Mutating a minibinder against a polyketide cyclase

The target was a polyketide cyclase from Actinomycetota.

Target sequence: MPELPSDADIACPASTIFDIIIDLKGEGRWLSESSAFKGTVEISTDPVQLGTTYREPGPIGVRNGVVTEFDPPTRITFDQPMTLKWHLGTLGVVLRYTLTPCDGGTHVHRVCTLTVPSHLALLKPIFVRSFRVESARTLAALKAYADRLGHDDATGASQP

Starting binder sequence: MKQLYKEMLDFANEANRLMRKIYGSLSDEFIRAKGKDGEDYYLYLEDYKEVKAKVKKLYDEAS

Backbone model:
Amino acid sequence: MPELPSDADIACPASTIFDIIIDLKGEGRWLSESSAFKGTVEISTDPVQLGTTYREPGPIGVRNGVVTEFDPPTRITFDQPMTLKWHLGTLGVVLRYTLTPCDGGTHVHRVCTLTVPSHLALLKPIFVRSFRVESARTLAALKAYADRLGHDDATGASQP
Amino acid sequence: MKQLYKEMLDFANEANRLMRKIYGSLSDEFIRAKGKDGEDYYLYLEDYKEVKAKVKKLYDEAS
Repeated sequence: MPELPSDADIACPASTIFDIIIDLKGEGRWLSESSAFKGTVEISTDPVQLGTTYREPGPIGVRNGVVTEFDPPTRITFDQPMTLKWHLGTLGVVLRYTLTPCDGGTHVHRVCTLTVPSHLALLKPIFVRSFRVESARTLAALKAYADRLGHDDATGASQP
Repeated sequence: MKQLYKEMLDFANEANRLMRKIYGSLSDEFIRAKGKDGEDYYLYLEDYKEVKAKVKKLYDEAS
């Protein structure tokens, strides 16, 4: 069961970063491109809360997610198993964010946990490599966007 | 389980194609071992090559 951690220090309050993470409709604002990301759809509640469900289509499979931990502004967990194409079944995927105040901002610890079913064990290196690349890209994009908002005094109180 | 191994090969080929298409320029360290340096591309190629070889061998033996 591989765990793929990523860490970043972001020059924003934790509440600002948490609000970016839970804005599933606006995810394309900070995670652009076709990095297998086509947007998040069928979001069951707005705003996001414990038990919110959503769907994320993609080229190798579809993720069907649910929020299983929700403790703003410090903790959120997405349980989003991926149903693979090619009749390969379902890959377990859990994303957990932990946001901790630090000097000058917030430390973000993001862990992607994979559960590879035994019949796909031979493919495990491919899954691990792919999710490691995507995890690093995702946190880097979040940091770049949130750091810009910190510069622009982008707390909710500073709207125009 | 010949069909399962075939589908694993199809997945491995498509995953390799997508990784190169989507992340090639953004994963230079991951891809560049493949170039004249050989390291990133070799490691990336080696992962898929090793997996595909193992699955191909099982596919052939299942027939």

Every structure described here, and every rise, fall or lack of change in binding, was estimated by computation rather than measured.

1. Mutations M8V and L58Y. Predicted outcome: loss of affinity. In the parent, meaning the best design so far, Met8 on helix 1 lay against the target's Leu120 and Leu123, while Leu58 on helix 3 grazed target Leu122. The variant could not be placed reliably on the target. A short, branched valine may not reach as far as methionine, but the two mutations were not tested separately.

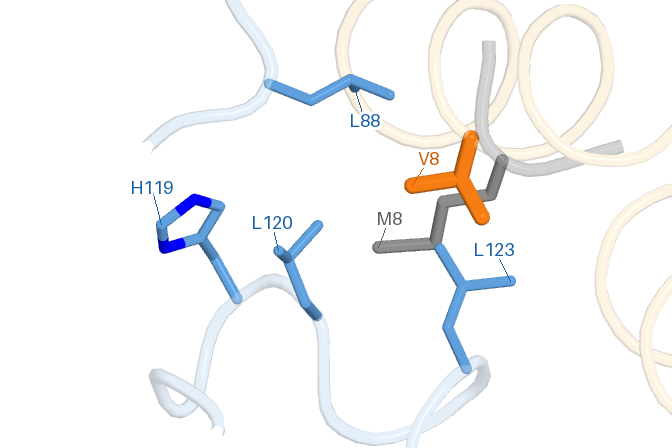
M8V is shown near target Leu88, His119, Leu120 and Leu123, with the old side chain gray, the new one orange and the target's residues blue. Only one of the repeated predictions is pictured each time, with dashes for its possible hydrogen bonds; a bond that most other predictions lack is treated as absent in the text.

2. With F11P and F30R engineered into the binder, the target was predicted to find it a looser partner. Phe11 on helix 1 had nestled among the target's Ile60, Trp86, Leu88, Leu123, Ile126 and Phe127, whereas Phe30 on helix 2 had no lasting contact. No dependable binding mode emerged. Proline would both vacate that hydrophobic patch and disrupt the helix, a plausible cause, although Arg30 may have contributed.

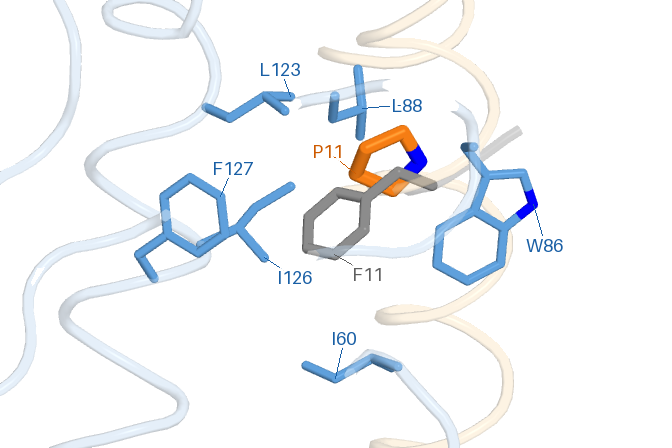
F11P is overlaid on the parent's pose among target Ile60, Trp86, Leu88, Leu123, Ile126 and Phe127.

3. Note on E7N: predicted binding went up. Glu7 on helix 1 had touched the target's Trp86 and His87 and hydrogen-bonded to the histidine. Asn7 stayed against Trp86 and bonded to its backbone instead. A shorter, neutral amide, able to donate as well as accept a hydrogen bond, apparently suited this target loop better. The variant became the parent.

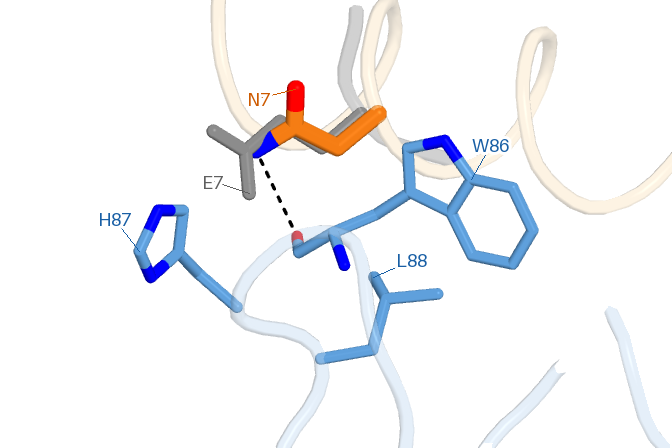
E7N is shown beside target Trp86, His87 and Leu88.

4. Mutations D40E and K54Y. Predicted outcome: loss of affinity. Both sat on helix 3, where Asp40 had formed a salt bridge with target Arg132 and Lys54 had no regular partner on the target. Glutamate keeps the charge but extends it by one carbon, while tyrosine trades a charge for a ring. The variant's placement was uncertain, so contacts could not show which mattered.

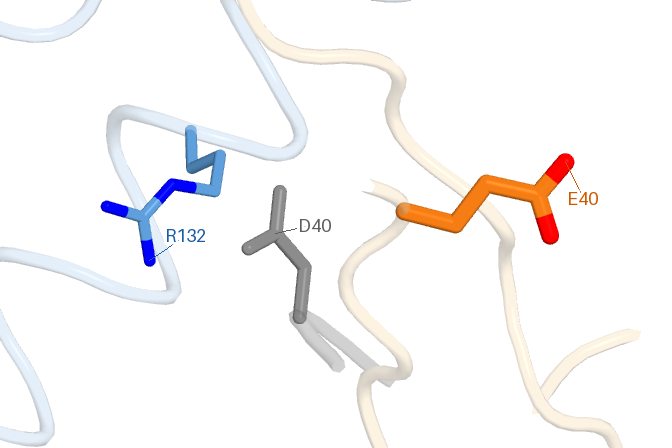
D40E is overlaid on the parent's pose near target Arg132.

5. With M19L and Y44F built in, the binder was expected to be an essentially unchanged partner, and the parent was kept. Leu19 on helix 1 met the target's Ser130 and Val133, just as methionine had. On helix 3, Tyr44 had rested on target Arg129 with a backbone hydrogen bond. Phe44 lacked the bond but touched both Arg129 and Ile126, while the binder's Tyr48 left Ile126. These exchanges may have cancelled out.

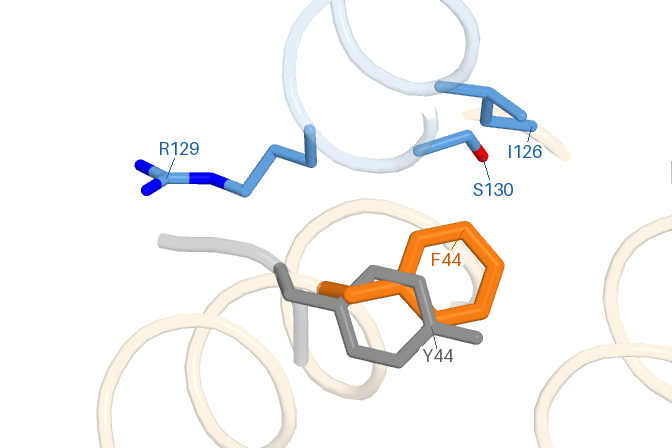
Y44F is shown with target Ile126, Arg129 and Ser130.

6. Note on K54F: predicted binding went down sharply. Lys54 on helix 3 had made no persistent target contact, and the variant had no trustworthy bound arrangement, so the contacts did not explain the loss. Together with step 4, the result suggested that this position tolerated an aromatic ring poorly.

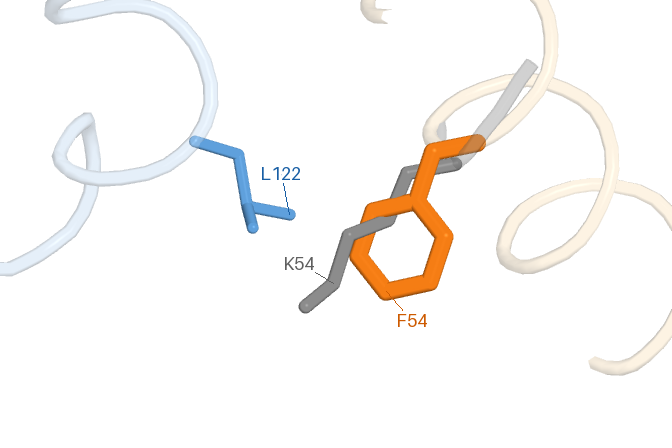
K54F is shown near target Leu122.

7. Mutations D40S and Y48G. Predicted outcome: loss of affinity. On helix 3, Ser40 gave up the aspartate's salt bridge to target Arg132. Where Tyr48 had leaned on target Ile126, Gly48 only brushed Ile126 and Arg129. Lost charge pairing, lost packing and glycine's tendency to loosen a helix could each have played a part.

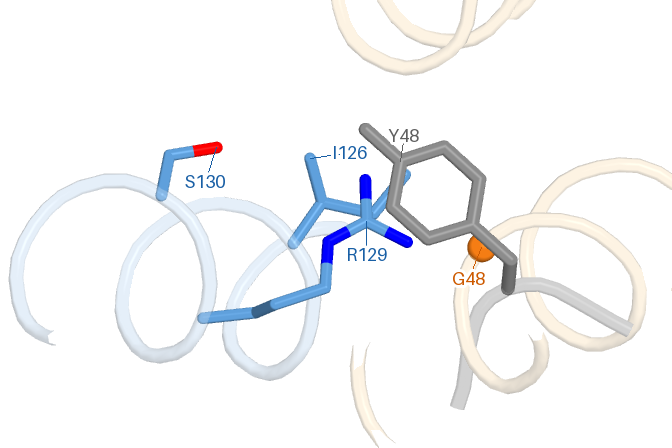
Y48G is shown with target Ile126, Arg129 and Ser130.

8. Given K36V and Y44F, the binder was predicted to be a much tighter partner. Lys36, in a binder loop, had no stable contact, but Val36 settled against target Arg137. Phe44 stayed on target Arg129 without the tyrosine's backbone hydrogen bond, and binder Tyr48 again left target Ile126. Removing a positive charge near an arginine may have helped. The neutral result of step 5, which shared Y44F, pointed toward Val36 without isolating it. Both mutations were carried forward.

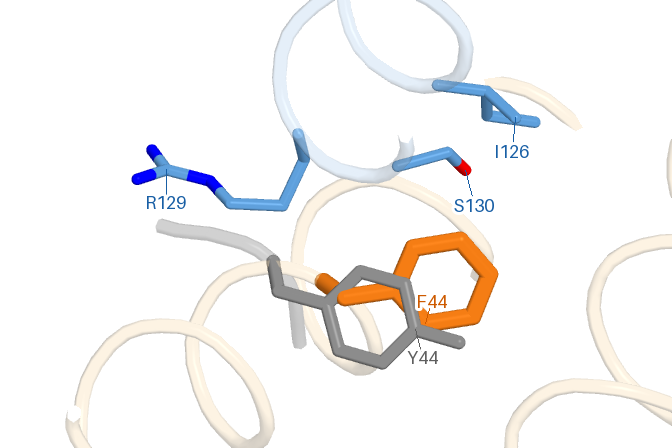
Y44F is shown beside target Ile126, Arg129 and Ser130.

9. Note on N7M and E14W: modelled binding fell steeply. On helix 1, Met7 touched the target's Trp86 and Leu88 but lacked the asparagine's bond to the Trp86 backbone. Glu14 had also lain against Trp86, whereas Trp14 met target Ser35 and Ile60. The binder's Asp10 lost Trp86 too, so the pair probably weakened the hold on that tryptophan from several sides.

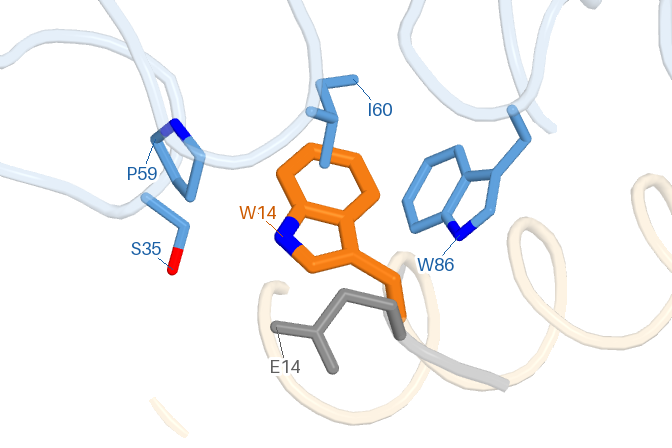
E14W is shown among target Ser35, Pro59, Ile60 and Trp86.

10. Mutations F11I and E14H. Predicted outcome: a large loss of affinity. Ile11 kept the target's Trp86, Leu88 and Phe127 and added Leu84, but gave up Ile60, Leu123 and Ile126. Position 14 switched from target Trp86 to Ile60. Despite some new contacts elsewhere, binder Asn7 lost its hydrogen bond and binder Ile22 left target Ser35. A branched side chain may have filled the patch less well than a flat ring, though both this step and step 9 also removed Glu14.

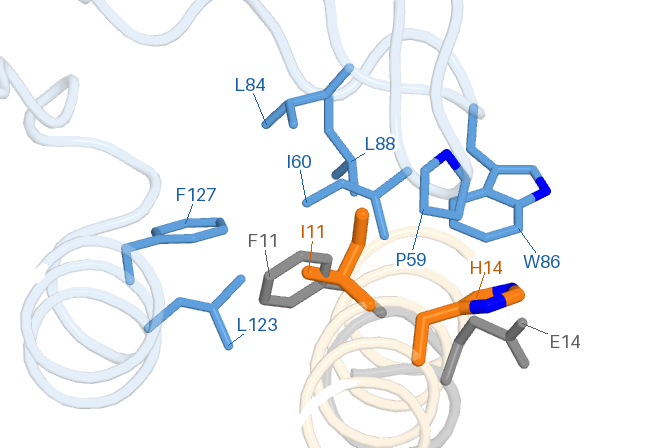
F11I and E14H are shown with target Pro59, Ile60, Leu84, Trp86, Leu88, Leu123 and Phe127.

11. With F11M and K34M introduced, the target was expected to find the binder much the same partner, and neither was retained. Met11 held the target's Ile60, Trp86, Leu88 and Phe127 but lost Leu123 and Ile126. On helix 2, Lys34 had skimmed target Ala140, whereas Met34 lay against Ala136 and Arg137. Flexible methionine may have been a fair substitute for the ring, or the new contacts at position 34 may have masked a cost.

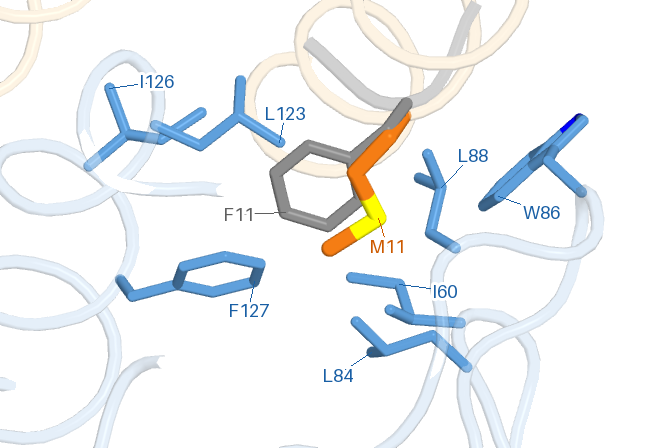
F11M is shown among target Ile60, Leu84, Trp86, Leu88, Leu123, Ile126 and Phe127.

12. Note on I22D: predicted binding went up greatly. Ile22 on helix 1 had sat against the target's Ser34 and Ser35, a hydrocarbon facing a polar loop. Asp22 kept both contacts and hydrogen-bonded to the backbone and side chain of Ser35, while binder Leu18 gained target Ala36. The carboxylate probably satisfied donors that isoleucine could only cover. This variant became the parent.

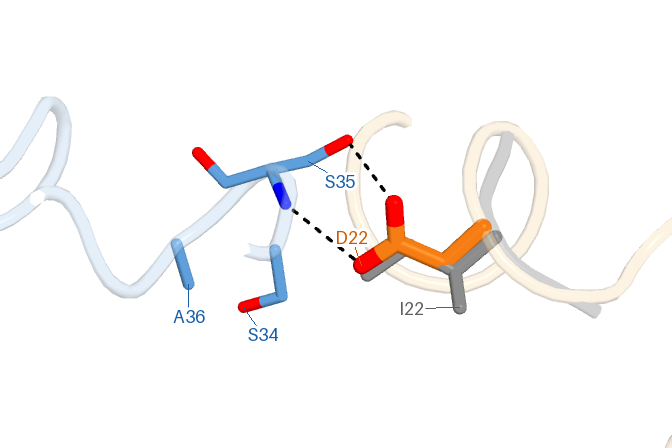
I22D is shown beside target Ser34, Ser35 and Ala36.

13. Mutation A12V. Predicted outcome: no real change in affinity, so the parent stood. Ala12 on helix 1 had only just reached target Ile126, and Val12 made similarly faint contact with Leu123 and Ile126. Binder Phe44 gained target Ile126 as binder Met8 lost target Leu122. The extra bulk seemed too peripheral to matter.

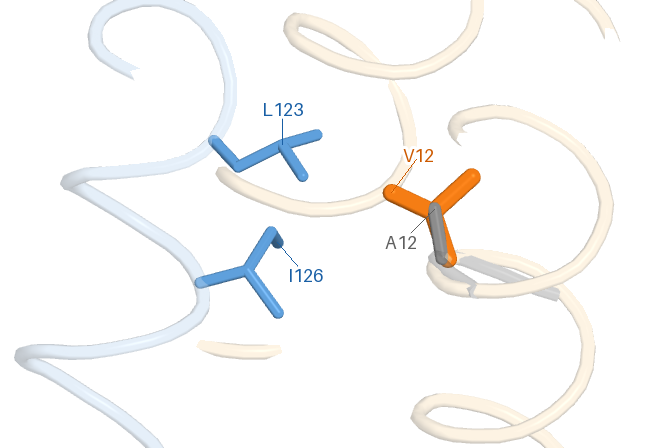
A12V is shown near target Leu123 and Ile126.

14. Carrying M8Y and Y23A, both on helix 1, the binder was predicted to be a looser partner. Tyr8 kept the target's Leu122 and Leu123, exchanged Leu120 for Leu88 and hydrogen-bonded to the His119 backbone. Ala23 lost the tyrosine's contact with target Val133. The bridge from binder Asp40 to target Arg132 also went, as did binder Val55's contact with target Leu122. One new hydrogen bond apparently did not offset these losses.

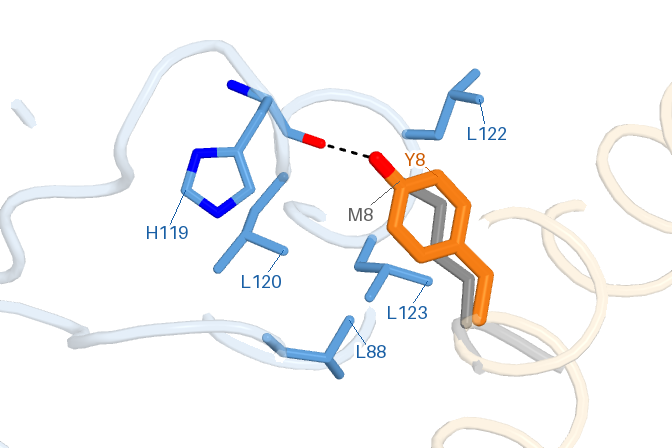
M8Y is shown with target Leu88, His119, Leu120, Leu122 and Leu123.

15. Note on D10Y and D47W: computed binding stayed put, as did the parent. Tyr10 on helix 1 touched target Trp86, as aspartate had. On helix 3, Trp47 kept target Pro125 but forfeited the salt bridge to Arg129. Either that bridge was worth little, or new packing, including binder Leu18 on target Ile60, made up for it.

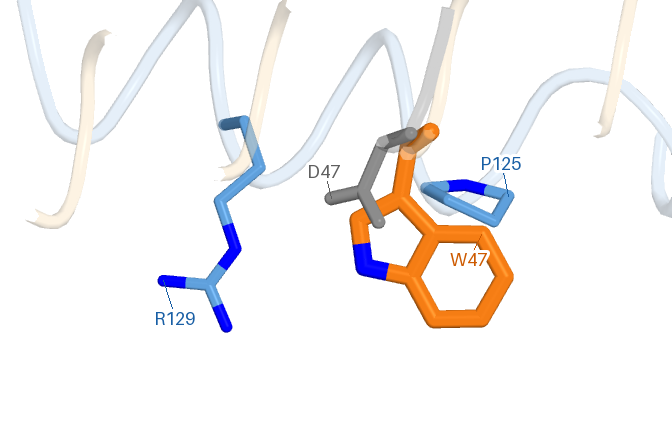
D47W is shown beside target Pro125 and Arg129.

16. Mutations K21S and Y41H. Predicted outcome: a large loss of affinity. Lys21 on helix 1 had grazed target Ser35, and Tyr41 on helix 3 had grazed target Val133. Neither replacement held a contact. Elsewhere, the binder's Met8, Glu14 and Leu18 lost target Leu122, Ile60 and Ala36 respectively, while its Val36 and Leu43 gained contacts. The binder may have shifted, since the direct contacts hardly explained so large an effect.

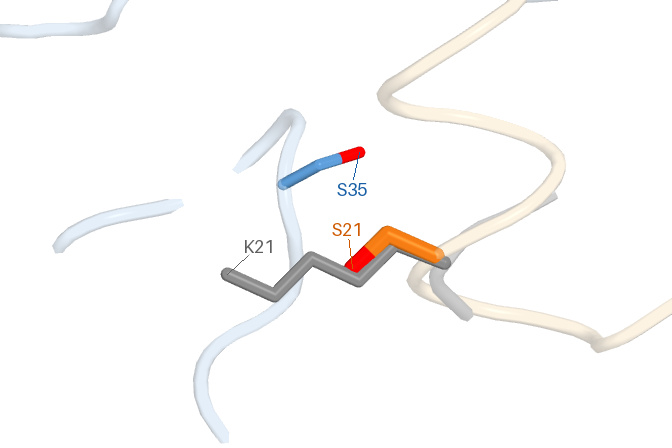
K21S is shown near target Ser35.

17. With F30E and K52Y engineered in, the target was predicted to find the binder a tighter partner. Neither position 30 on helix 2 nor position 52 on helix 3 engaged the target consistently, before or after. Contact with target Ile60 passed from the binder's Glu14 to its Leu18. An effect on the binder's own fold was possible, but the contacts left the gain unexplained. Both mutations entered the parent.

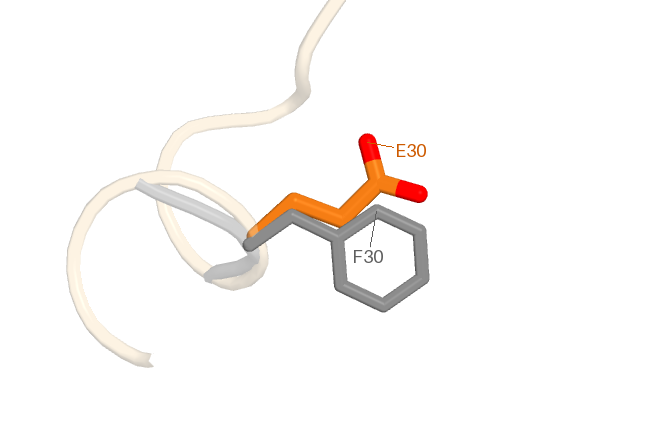
F30E is shown with no target residue close enough to draw.

18. Note on L18I: predicted binding stayed about level, and leucine was kept. On helix 1, Ile18 met the target's Ser35, Ala36, Pro59 and Ile60, as Leu18 had, and binder Glu14 regained Ile60. The site seemed to accept either shape of a medium-sized hydrophobic side chain.

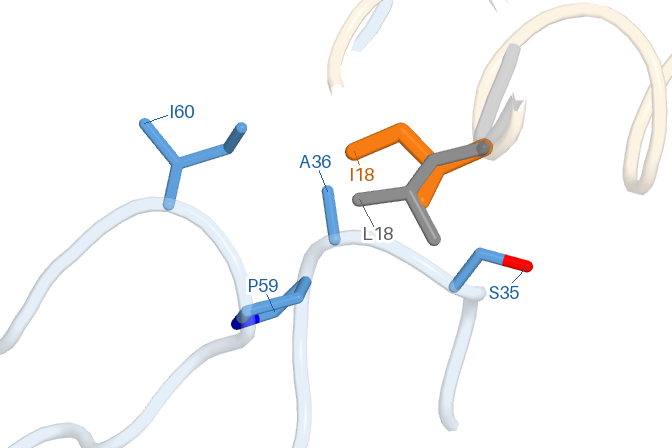
L18I is shown among target Ser35, Ala36, Pro59 and Ile60.

The best design overall came from step 17. It carried E7N, I22D, F30E, K36V, Y44F and K52Y, was predicted to bind far better than the start, and had a confidently modelled interface.

Final binder sequence: MKQLYKNMLDFANEANRLMRKDYGSLSDEEIRAKGVDGEDYYLFLEDYKEVYAKVKKLYDEAS

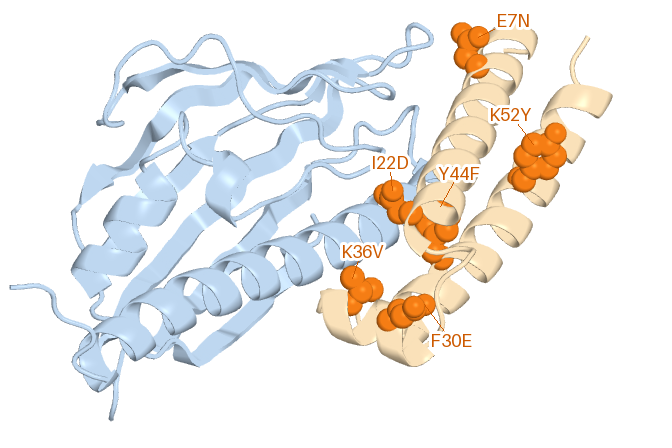
The whole final complex is shown with the target pale blue, the binder pale orange and the side chains that differ from the start as orange spheres.

The predictions favored a hydrophobic face flanked by short polar side chains that bond to the target's loops. On helix 1, Phe11 filled the patch around target Ile60, Trp86, Leu88 and Phe127. The binder's Met8 covered target Leu120, Leu122 and Leu123, its Met19 and Tyr23 covered target Val133, and either leucine or isoleucine served at position 18. The best-supported preferences, each isolated by a single mutation, were asparagine at 7 for the backbone of target Trp86 and aspartate at 22 for target Ser35.

Beyond helix 1, the predictions favored nonpolar Val36 and Phe44 as a pair, facing target Arg137 and Arg129, and Glu30 with Tyr52 away from the interface. In the final model, the binder's Asp40 and Asp47 both paired with target Arg129, although Asp40 had earlier paired with Arg132 and Asp47 appeared replaceable. The binder's Val51 and Val55 supplied small hydrophobic side chains along the target helix from Leu122 to Ile126.

The clearest thing to avoid was phenylalanine at binder position 54. With less certainty, because the mutations came in pairs, the predictions also disfavored proline or isoleucine at 11, valine or tyrosine at 8, a ring in place of Glu14, replacement of Asp40, and smaller side chains at 21, 23, 41 or 48. Little or no contact with the target did not make a position safe to change.